# Mutational analysis of a nanobody designed against SdhE

The target is the FAD assembly factor SdhE from Palleronia.

Target sequence: MSVDDTTLRRLKMRSMRRGMREMDLILSAWAETRLATLSPEEVATYEAFLNENDQDLYRWISGQEPAPPVYAGLVTDIAAVTKERAESAKSDII

Starting nanobody, numbered sequentially along the chain: EVQLVESGGGVVQPGGSLRLSCVASRIGSSIFYGAWYRQTPGNQRDWLATIDFKGEKEYADSVKGRFTVSRDNAKNTVYLQMNSLRPEDTALYYCRDDFFPYWGQGTLVTVSS

Computed backbone of the complex, before any changes:
């Protein structure tokens, strides 16, 4: 089953409007390219992830503590996008 | 709002050493991709080193073997240990997070006799 457009728009909005600026930036960068590629099961996992406390999300993504196993793959992918963006920013300066 | 603050710059003789520090100013924030750059007058900023939040490090060829980047996550601080300094290392040194849009103000390093 594909994920409908209304659900994707809602999840995109929730990704961009966190209470923590760092989480806004992290999840916006990831959602830009990855959100539309998720299966219905992955969307359900992401929705649960967005209900977690932003400080916990930040600690998992930054590697300060391990993510719960259910989120491990998601956290790894989010961290990979931050790495891709950081590499791109380095090129823009040079 | 996060600000990065560099310190540890100064005057040193050729062959000497300095350690620069970069501290993120807001409690609860982390430096994700701590990076060091330097700039001489009339030139663009040159990338020197990066350390990610896992501690993985990367260096420009010009400083490899002489400079070491490190981090202390408990202090939210990234360091640049500079050894075997040369006159051409004289520059304004900047800290940056390559993912978040944060720069420091710079700290001056002068290497001269």
């Amino acid at each position: 089953m594909s994920v409908d457009d209304t659900t994707l728009r809602r999840l995109k909005m929730r990704s961009m409007r966190r209470g923590m600026r760092e989480m806004d930036l992290i999840l916006s960068a990831w959602a830009e390219t990855r959100l539309a590629t998720l299966s219905p099961e992955e969307v359900a996992t992401y929705e649960a992830f967005l209900n977690e406390n932003d400080q916990d999300l930040y600690r998992w993504i930054s590697g300060q503590e391990p993510a719960p196993p259910v989120y491990a793959g998601l956290v790894t992918d989010i961290a990979a996008v931050t790495k891709e963006r950081a590499e791109s920013a380095k090129s823009d300066i040079i | 709002e996060v600000q990065l603050v560099e310190s540890g710059g100064g005057v040193v003789q050729p062959g000497g050493s300095l350690r620069l520090s970069c501290v993120a100013s807001r409690i609860g924030s982390s430096i994700f991709y701590g990076a060091w750059y330097r700039q001489t007058p009339g030139n663009q900023r040159d990338w020197l080193a990066t350390i990610d939040f896992k501690g993985e490090k990367e260096y420009a060829d010009s400083v490899k073997g002489r400079f070491t980047v490190s981090r202390d996550n408990a202090k939210n601080t990234v360091y640049l240990q500079m050894n075997s300094l040369r006159p051409e290392d004289t520059a304004l040194y900047y800290c940056r997070d390559d993912f978040f849009p944060y720069w420091g103000q710079g700290t001056l390093v002068t290497v001269s006799s």

All structures and binding outcomes are predictions from modelled complexes, not measurements.

## 1. Y33→E and E58→Q

The binder's Y33, in CDR1, packs against target T82, K83 and A86, hydrogen-bonding to T82 and the K83 backbone. Its E58, in CDR2, forms a salt bridge with target K90 but lies near the like-charged E87.

The mutant's predicted affinity is far lower than that of the running best, here the starting design. No reliable binding pose emerges. Losing either the ring or the charge pair could be responsible.

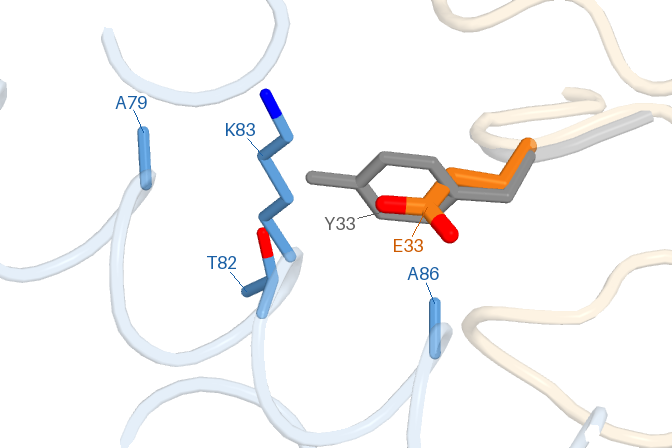
Y33→E near target T82, K83 and A86, with the mutant laid onto the earlier pose (old side chain gray, new orange, target residues blue). Only one of the repeated predictions is pictured each time, with dashes for its possible hydrogen bonds; a bond that most other predictions lack is treated as absent in the text.

## 2. R96→M

The binder's R96, in CDR3, rests against target I93.

With R96→M, the binder is expected to bind far less tightly, and the model cannot place it with confidence. Methionine should suit an isoleucine neighbour, so that contact does not explain the loss. Arginine's charged, hydrogen-bonding tip may support the binder's own loop.

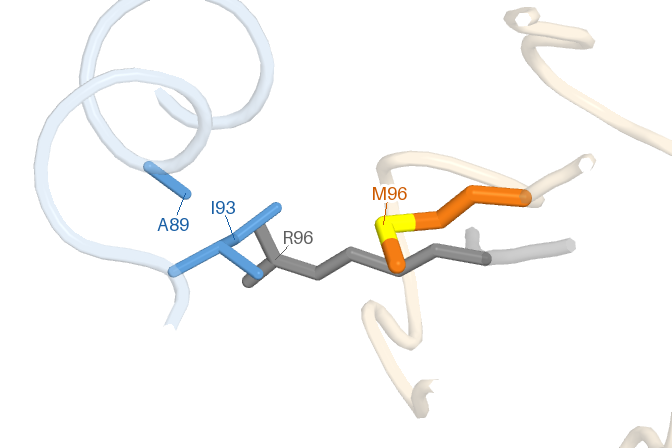
R96→M beside target A89 and I93.

## 3. S29→Y and S30→V

In CDR1, the binder's S29 only grazes target E22 and Y58. S30 packs on target Y58, bonds to it through the backbone and hydrogen-bonds to Q64.

If both mutations are made, binding is likely to be better, and they are carried forward. Y29 packs on target E22, while V30 retains the backbone bond and lies against Y58, S62 and Q64. Added packing appears to outweigh the lost hydrogen bond, although neither mutation can be credited alone.

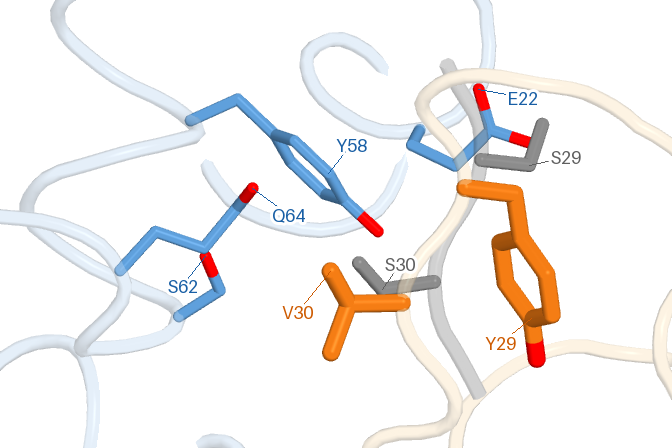
S29→Y and S30→V with target E22, Y58, S62 and Q64.

## 4. Y33→D and Y102→G

The binder's Y33 lies along the target helix bearing T82, K83 and A86, and Y102, in CDR3, hydrogen-bonds to target E22.

Against the running best, this mutant is predicted to bind far more weakly, with no dependable pose. Removing both tyrosines plausibly weakens separate parts of the interface at once.

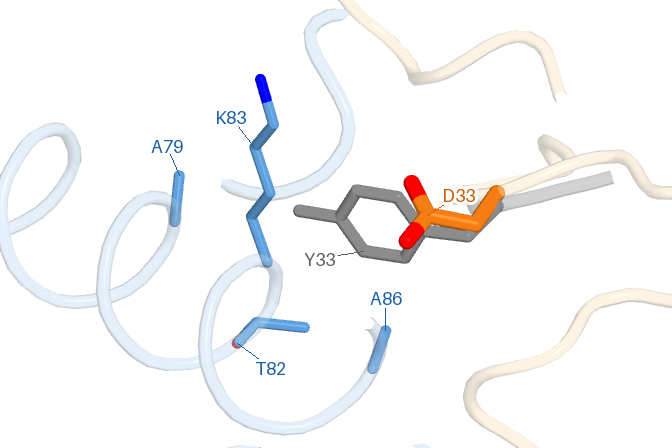
Y33→D near target T82, K83 and A86.

## 5. F99→Y

The binder's F99, in CDR3, sits between target helices, touching L25, I26, A29, T82 and R85.

The mutation lowers predicted affinity relative to the running best. Y99 hydrogen-bonds to the backbone of target L25 but leaves A29. Binder F100 reaches target Y58, while V30 loses its packing on Y58 and S62. Accommodating a hydroxyl in this largely nonpolar site seems to shift the binder unfavorably.

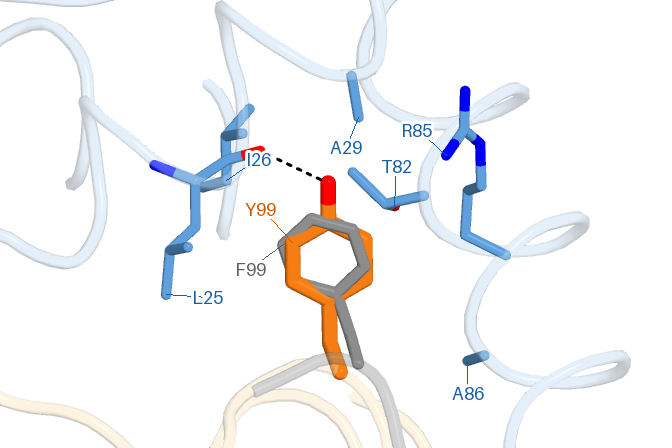
F99→Y among target L25, I26, A29, T82 and R85.

## 6. Y33→M and R96→Y

The binder's Y33 packs and hydrogen-bonds around target T82 and K83, whereas R96 now just brushes target A89.

One would expect this mutant to bind far more weakly than the running best. Its placement is unresolved. Methionine lacks tyrosine's ring and hydroxyl, but losing R96 was already damaging alone and may suffice here.

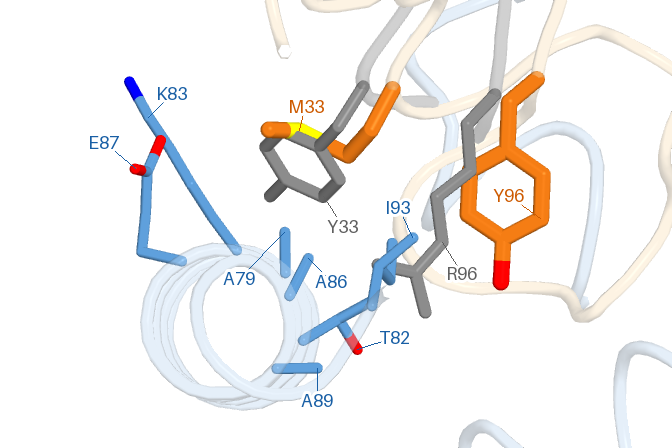
Y33→M and R96→Y near target T82, K83, A86, A89 and I93.

## 7. Y29→R and F100→L

The binder's Y29 leans on target E22, and F100, in CDR3, covers E22, L25 and I26.

Predicted affinity is far lower than for the running best, and no convincing pose is found. Arginine could in principle pair with the glutamate, but any such benefit apparently cannot offset the removal of both aromatic rings.

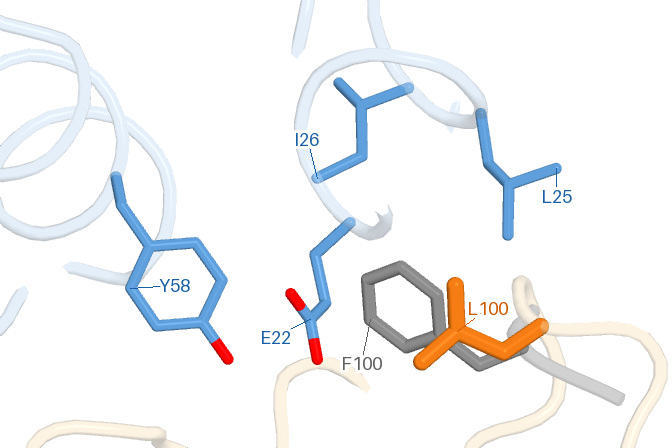
F100→L near target E22, L25 and I26.

## 8. G28→A and F99→M

The binder's G28, in CDR1, lightly touches target Y58 and Q64, while F99 occupies the site between L25 and T82.

With these mutations, the binder is expected to bind much less tightly. A28 only skims target M20, Q55 and Y58. M99 keeps I26 and T82 but loses L25, A29 and R85, and binder Y33 no longer hydrogen-bonds to T82. Methionine probably underfills the site, though alanine may also constrain CDR1.

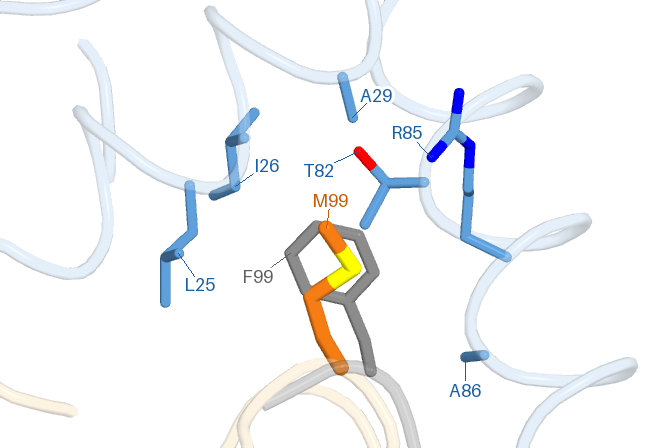
F99→M among target L25, I26, A29, T82 and R85.

## 9. F32→Y

The binder's F32, in CDR1, nestles among target I26, Y58, I61, S62 and T82.

If F32→Y is made, binding is likely to be far poorer. Y32 loses target I26 and Y58, binder Y33 loses its bond to T82, and binder D98 leaves A86. The pocket seems unable to accept the extra length and polarity of a hydroxyl without displacing neighbouring contacts.

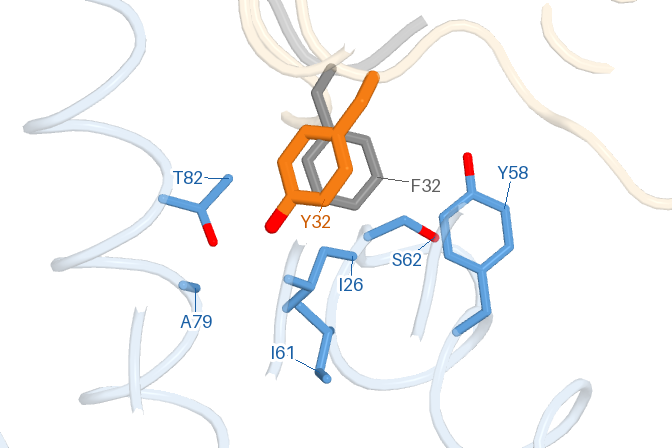
F32→Y among target I26, Y58, I61, S62 and T82.

## 10. V30→A and D98→M

The binder's V30 packs on target Y58, S62 and Q64, and D98, in CDR3, rests on target A86.

Compared with the running best, this mutant is predicted to bind more weakly. A30 keeps its backbone bond but packs only on target Q64, while M98 extends to K90. Binder F32 loses target I26 and Y58, Y33 trades its bond with T82 for one with E87, and D52 pairs with K83. Reduced CDR1 packing may outweigh these gains.

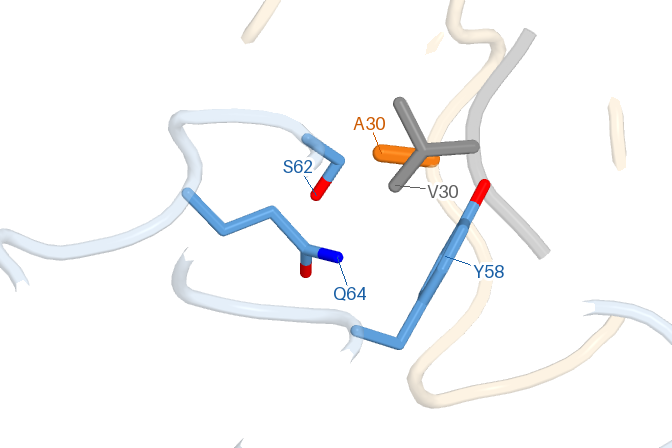
V30→A beside target Y58, S62 and Q64.

## 11. F32→M

The binder's F32 fills the pocket lined by target I26, Y58, I61, S62 and T82.

Predicted affinity increases with this mutation, giving a new running best. M32 retains target Y58, S62 and T82 but releases I26 and I61, and binder V30 leaves S62. The contacts alone do not explain the gain. A flexible, nonpolar chain may fit a tight pocket with less strain than either ring.

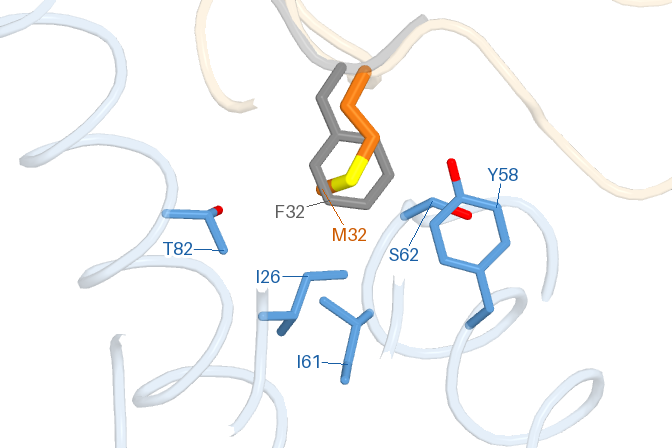
F32→M among target I26, Y58, I61, S62 and T82.

## 12. D52→E

The binder's D52, in CDR2, makes no lasting contact with the target.

One would expect the mutant to bind about as tightly as the running best, which is therefore retained. The longer E52 packs on target K83 and forms a salt bridge with it. However, it also approaches the like-charged E87, and binder Y33 loses its bond to T82. These effects may cancel.

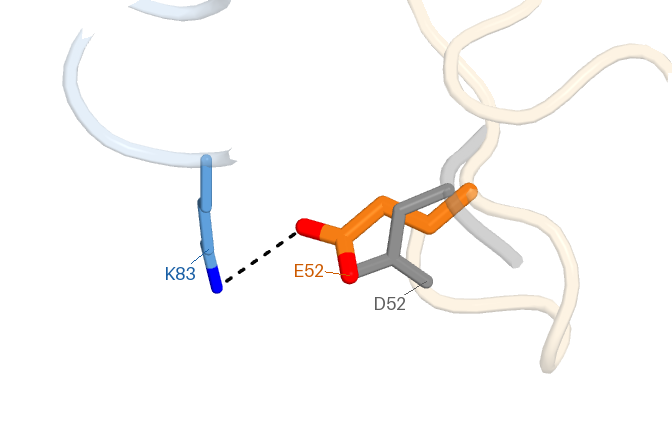
D52→E beside target K83.

## 13. V30→Y and F100→H

The binder's V30 touches target Q64 and bonds to Y58 through the backbone, while F100 lies over target E22, L25 and I26.

The mutant's predicted affinity is far below that of the running best. Y30 moves to target E22, H100 scarcely reaches R85, and binder Y33 and Y102 lose their bonds to T82 and E22. The binder appears to reposition, perhaps because of bulk at 30, polarity at 100 or both.

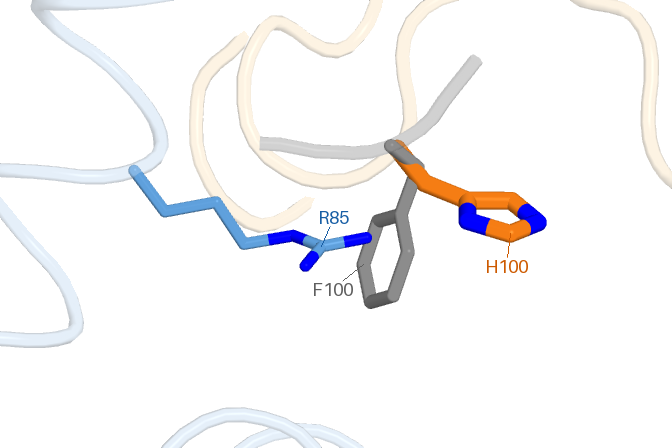
F100→H near target R85, with the old binder laid onto the new pose.

## 14. D52→E and D98→L

The binder's D52 has no steady target partner, and D98 lies against target A86 and A89.

With both mutations, the binder is expected to bind more tightly, and this becomes the running best. E52 pairs with target K83, and L98 covers A86, A89 and K90. Binder Y37, in the framework, gains a bond to the K90 backbone. Because D52→E alone changed little, leucine probably drives the gain, suiting the alanine surface better than a carboxylate does.

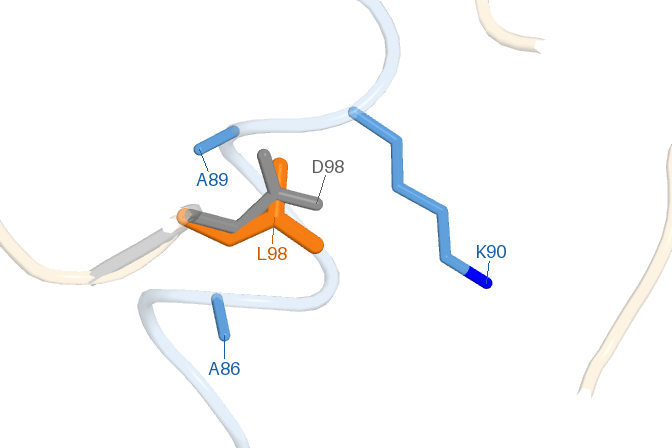
D98→L against target A86, A89 and K90.

## 15. G28→P and F99→L

The binder's G28 now forms a backbone hydrogen bond with target Q55, and F99 contacts target L25, I26, A29, T82 and R85.

If these mutations are made, binding is likely to be poorer. P28 packs on target M20 and Q55 but loses the bond. L99 touches only T82 and A86, and binder M32 and Y33 both leave T82. Leucine seems too short to span the site, although proline may share the blame.

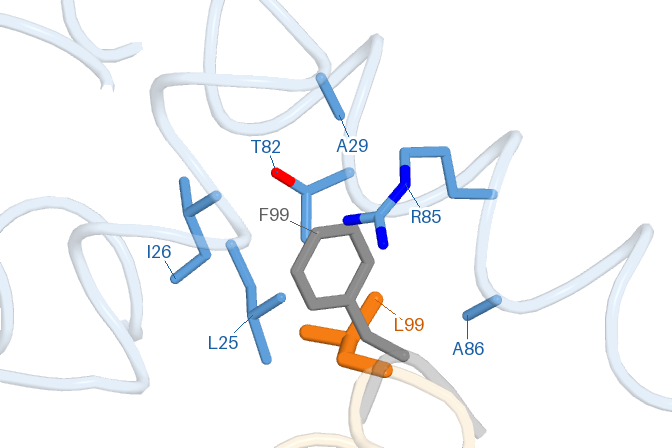
F99→L among target L25, I26, A29, T82, R85 and A86.

## 16. Y29→V and F100→H

The binder's Y29 and F100 both pack on target E22, with F100 also covering L25 and I26.

Against the running best, this mutant is predicted to bind far more weakly. V29 still touches E22. H100 hydrogen-bonds to E22 but abandons L25 and I26, while binder Y102 and Y33 lose their bonds to E22 and T82. A polar ring appears ill suited to this hydrophobic patch, though its effect is not isolated.

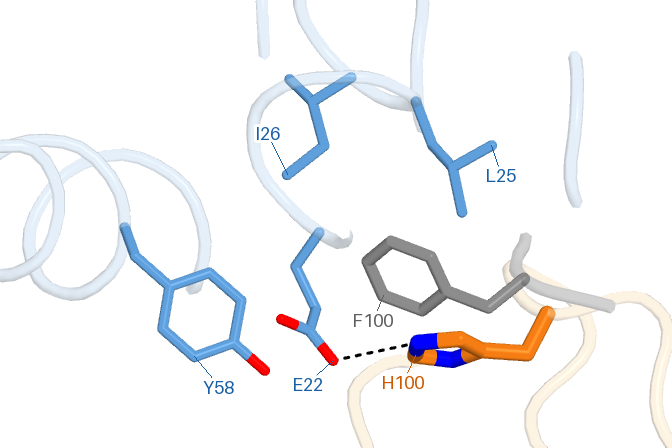
F100→H near target E22, L25 and I26.

## 17. L98→F

The binder's L98 packs on target A86, A89 and K90.

The mutation sharply decreases predicted affinity relative to the running best. F98 keeps target A86 and K90 but loses A89, and binder M32 and Y33 give up their packing and hydrogen bond, respectively, with T82. The rigid ring is probably too bulky to sit flush against this helix.

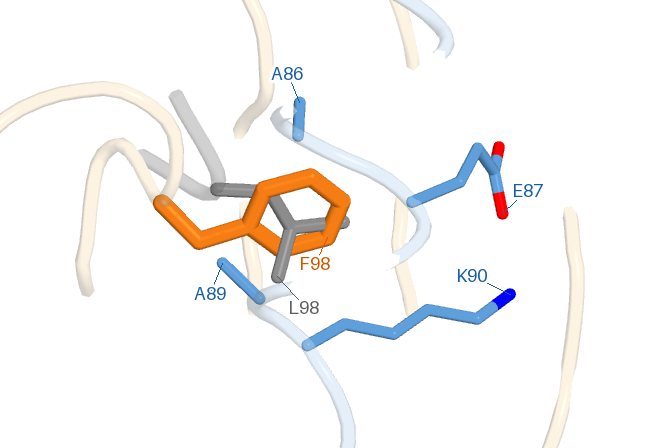
L98→F against target A86, A89 and K90.

## 18. V30→I and R96→W

The binder's V30 contacts target Y58 and Q64, and R96 now hydrogen-bonds to the backbone of target A89.

One would expect this mutant to bind far more weakly than the running best. I30 preserves valine's contacts, W96 packs on A89 without the bond, and binder M32 loses target Y58 and T82. Given the earlier loss with R96→M, tryptophan is the likelier cause, though isoleucine cannot be excluded.

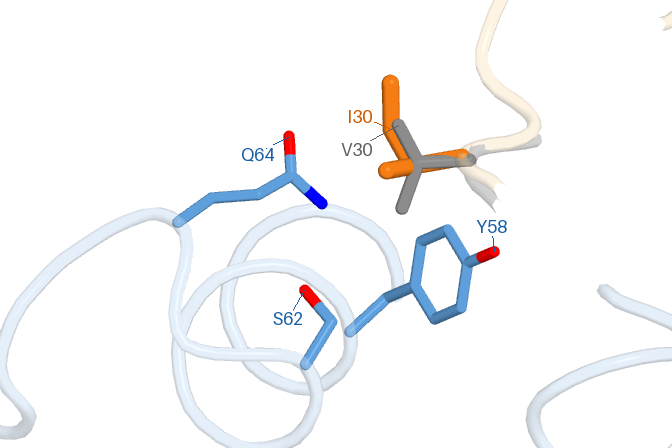
V30→I beside target Y58, S62 and Q64.

## 19. The final design and what the target favors

The best design overall is mutant 14, which carries S29→Y, S30→V, F32→M, D52→E and D98→L. It is predicted to bind far better than the starting nanobody, with a confidently modelled interface.

Final sequence: EVQLVESGGGVVQPGGSLRLSCVASRIGYVIMYGAWYRQTPGNQRDWLATIEFKGEKEYADSVKGRFTVSRDNAKNTVYLQMNSLRPEDTALYYCRDLFFPYWGQGTLVTVSS

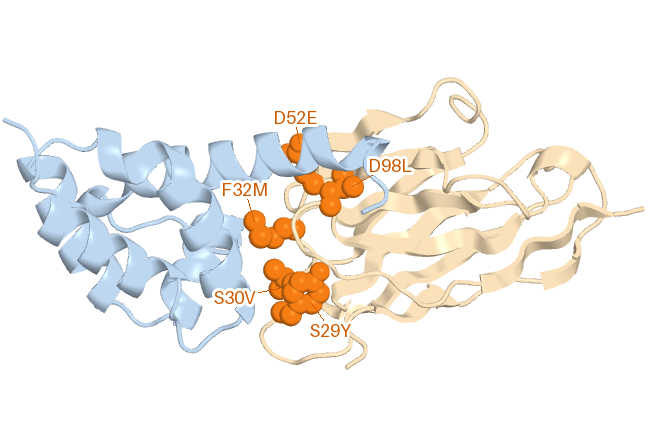
The final complex, with the target pale blue, the binder pale orange and side chains that differ from the start as orange spheres.

The predictions favor a closely fitted, largely nonpolar core. Binder F99 spans the site between target L25 and T82, and F100 covers E22, L25 and I26. No tested replacement matches phenylalanine at either position, although only F99→Y is examined alone. Flexible methionine is preferred at binder position 32, against target Y58, S62 and T82, and medium-sized leucine at 98, against A86, A89 and K90. Binder Y29 and V30, favored as a pair, add packing on target E22, Y58 and Q64.

Around this core, the models favor keeping binder R96 and the hydrogen-bonding tyrosines Y33 and Y102, which engage target T82 and E22. The bond from Y33 to T82 disappears in many weaker mutants. Binder R26, E52 and E58 pair with target E22, K83 and K90, respectively, although the salt bridge from E52 brings no clear predicted gain alone.

The changes to avoid, on these predictions, are an added hydroxyl at binder position 32 or 99, a bulky ring at 98 and the loss of arginine at 96. With less certainty, the same applies to smaller or more polar side chains at 33, 99 and 100.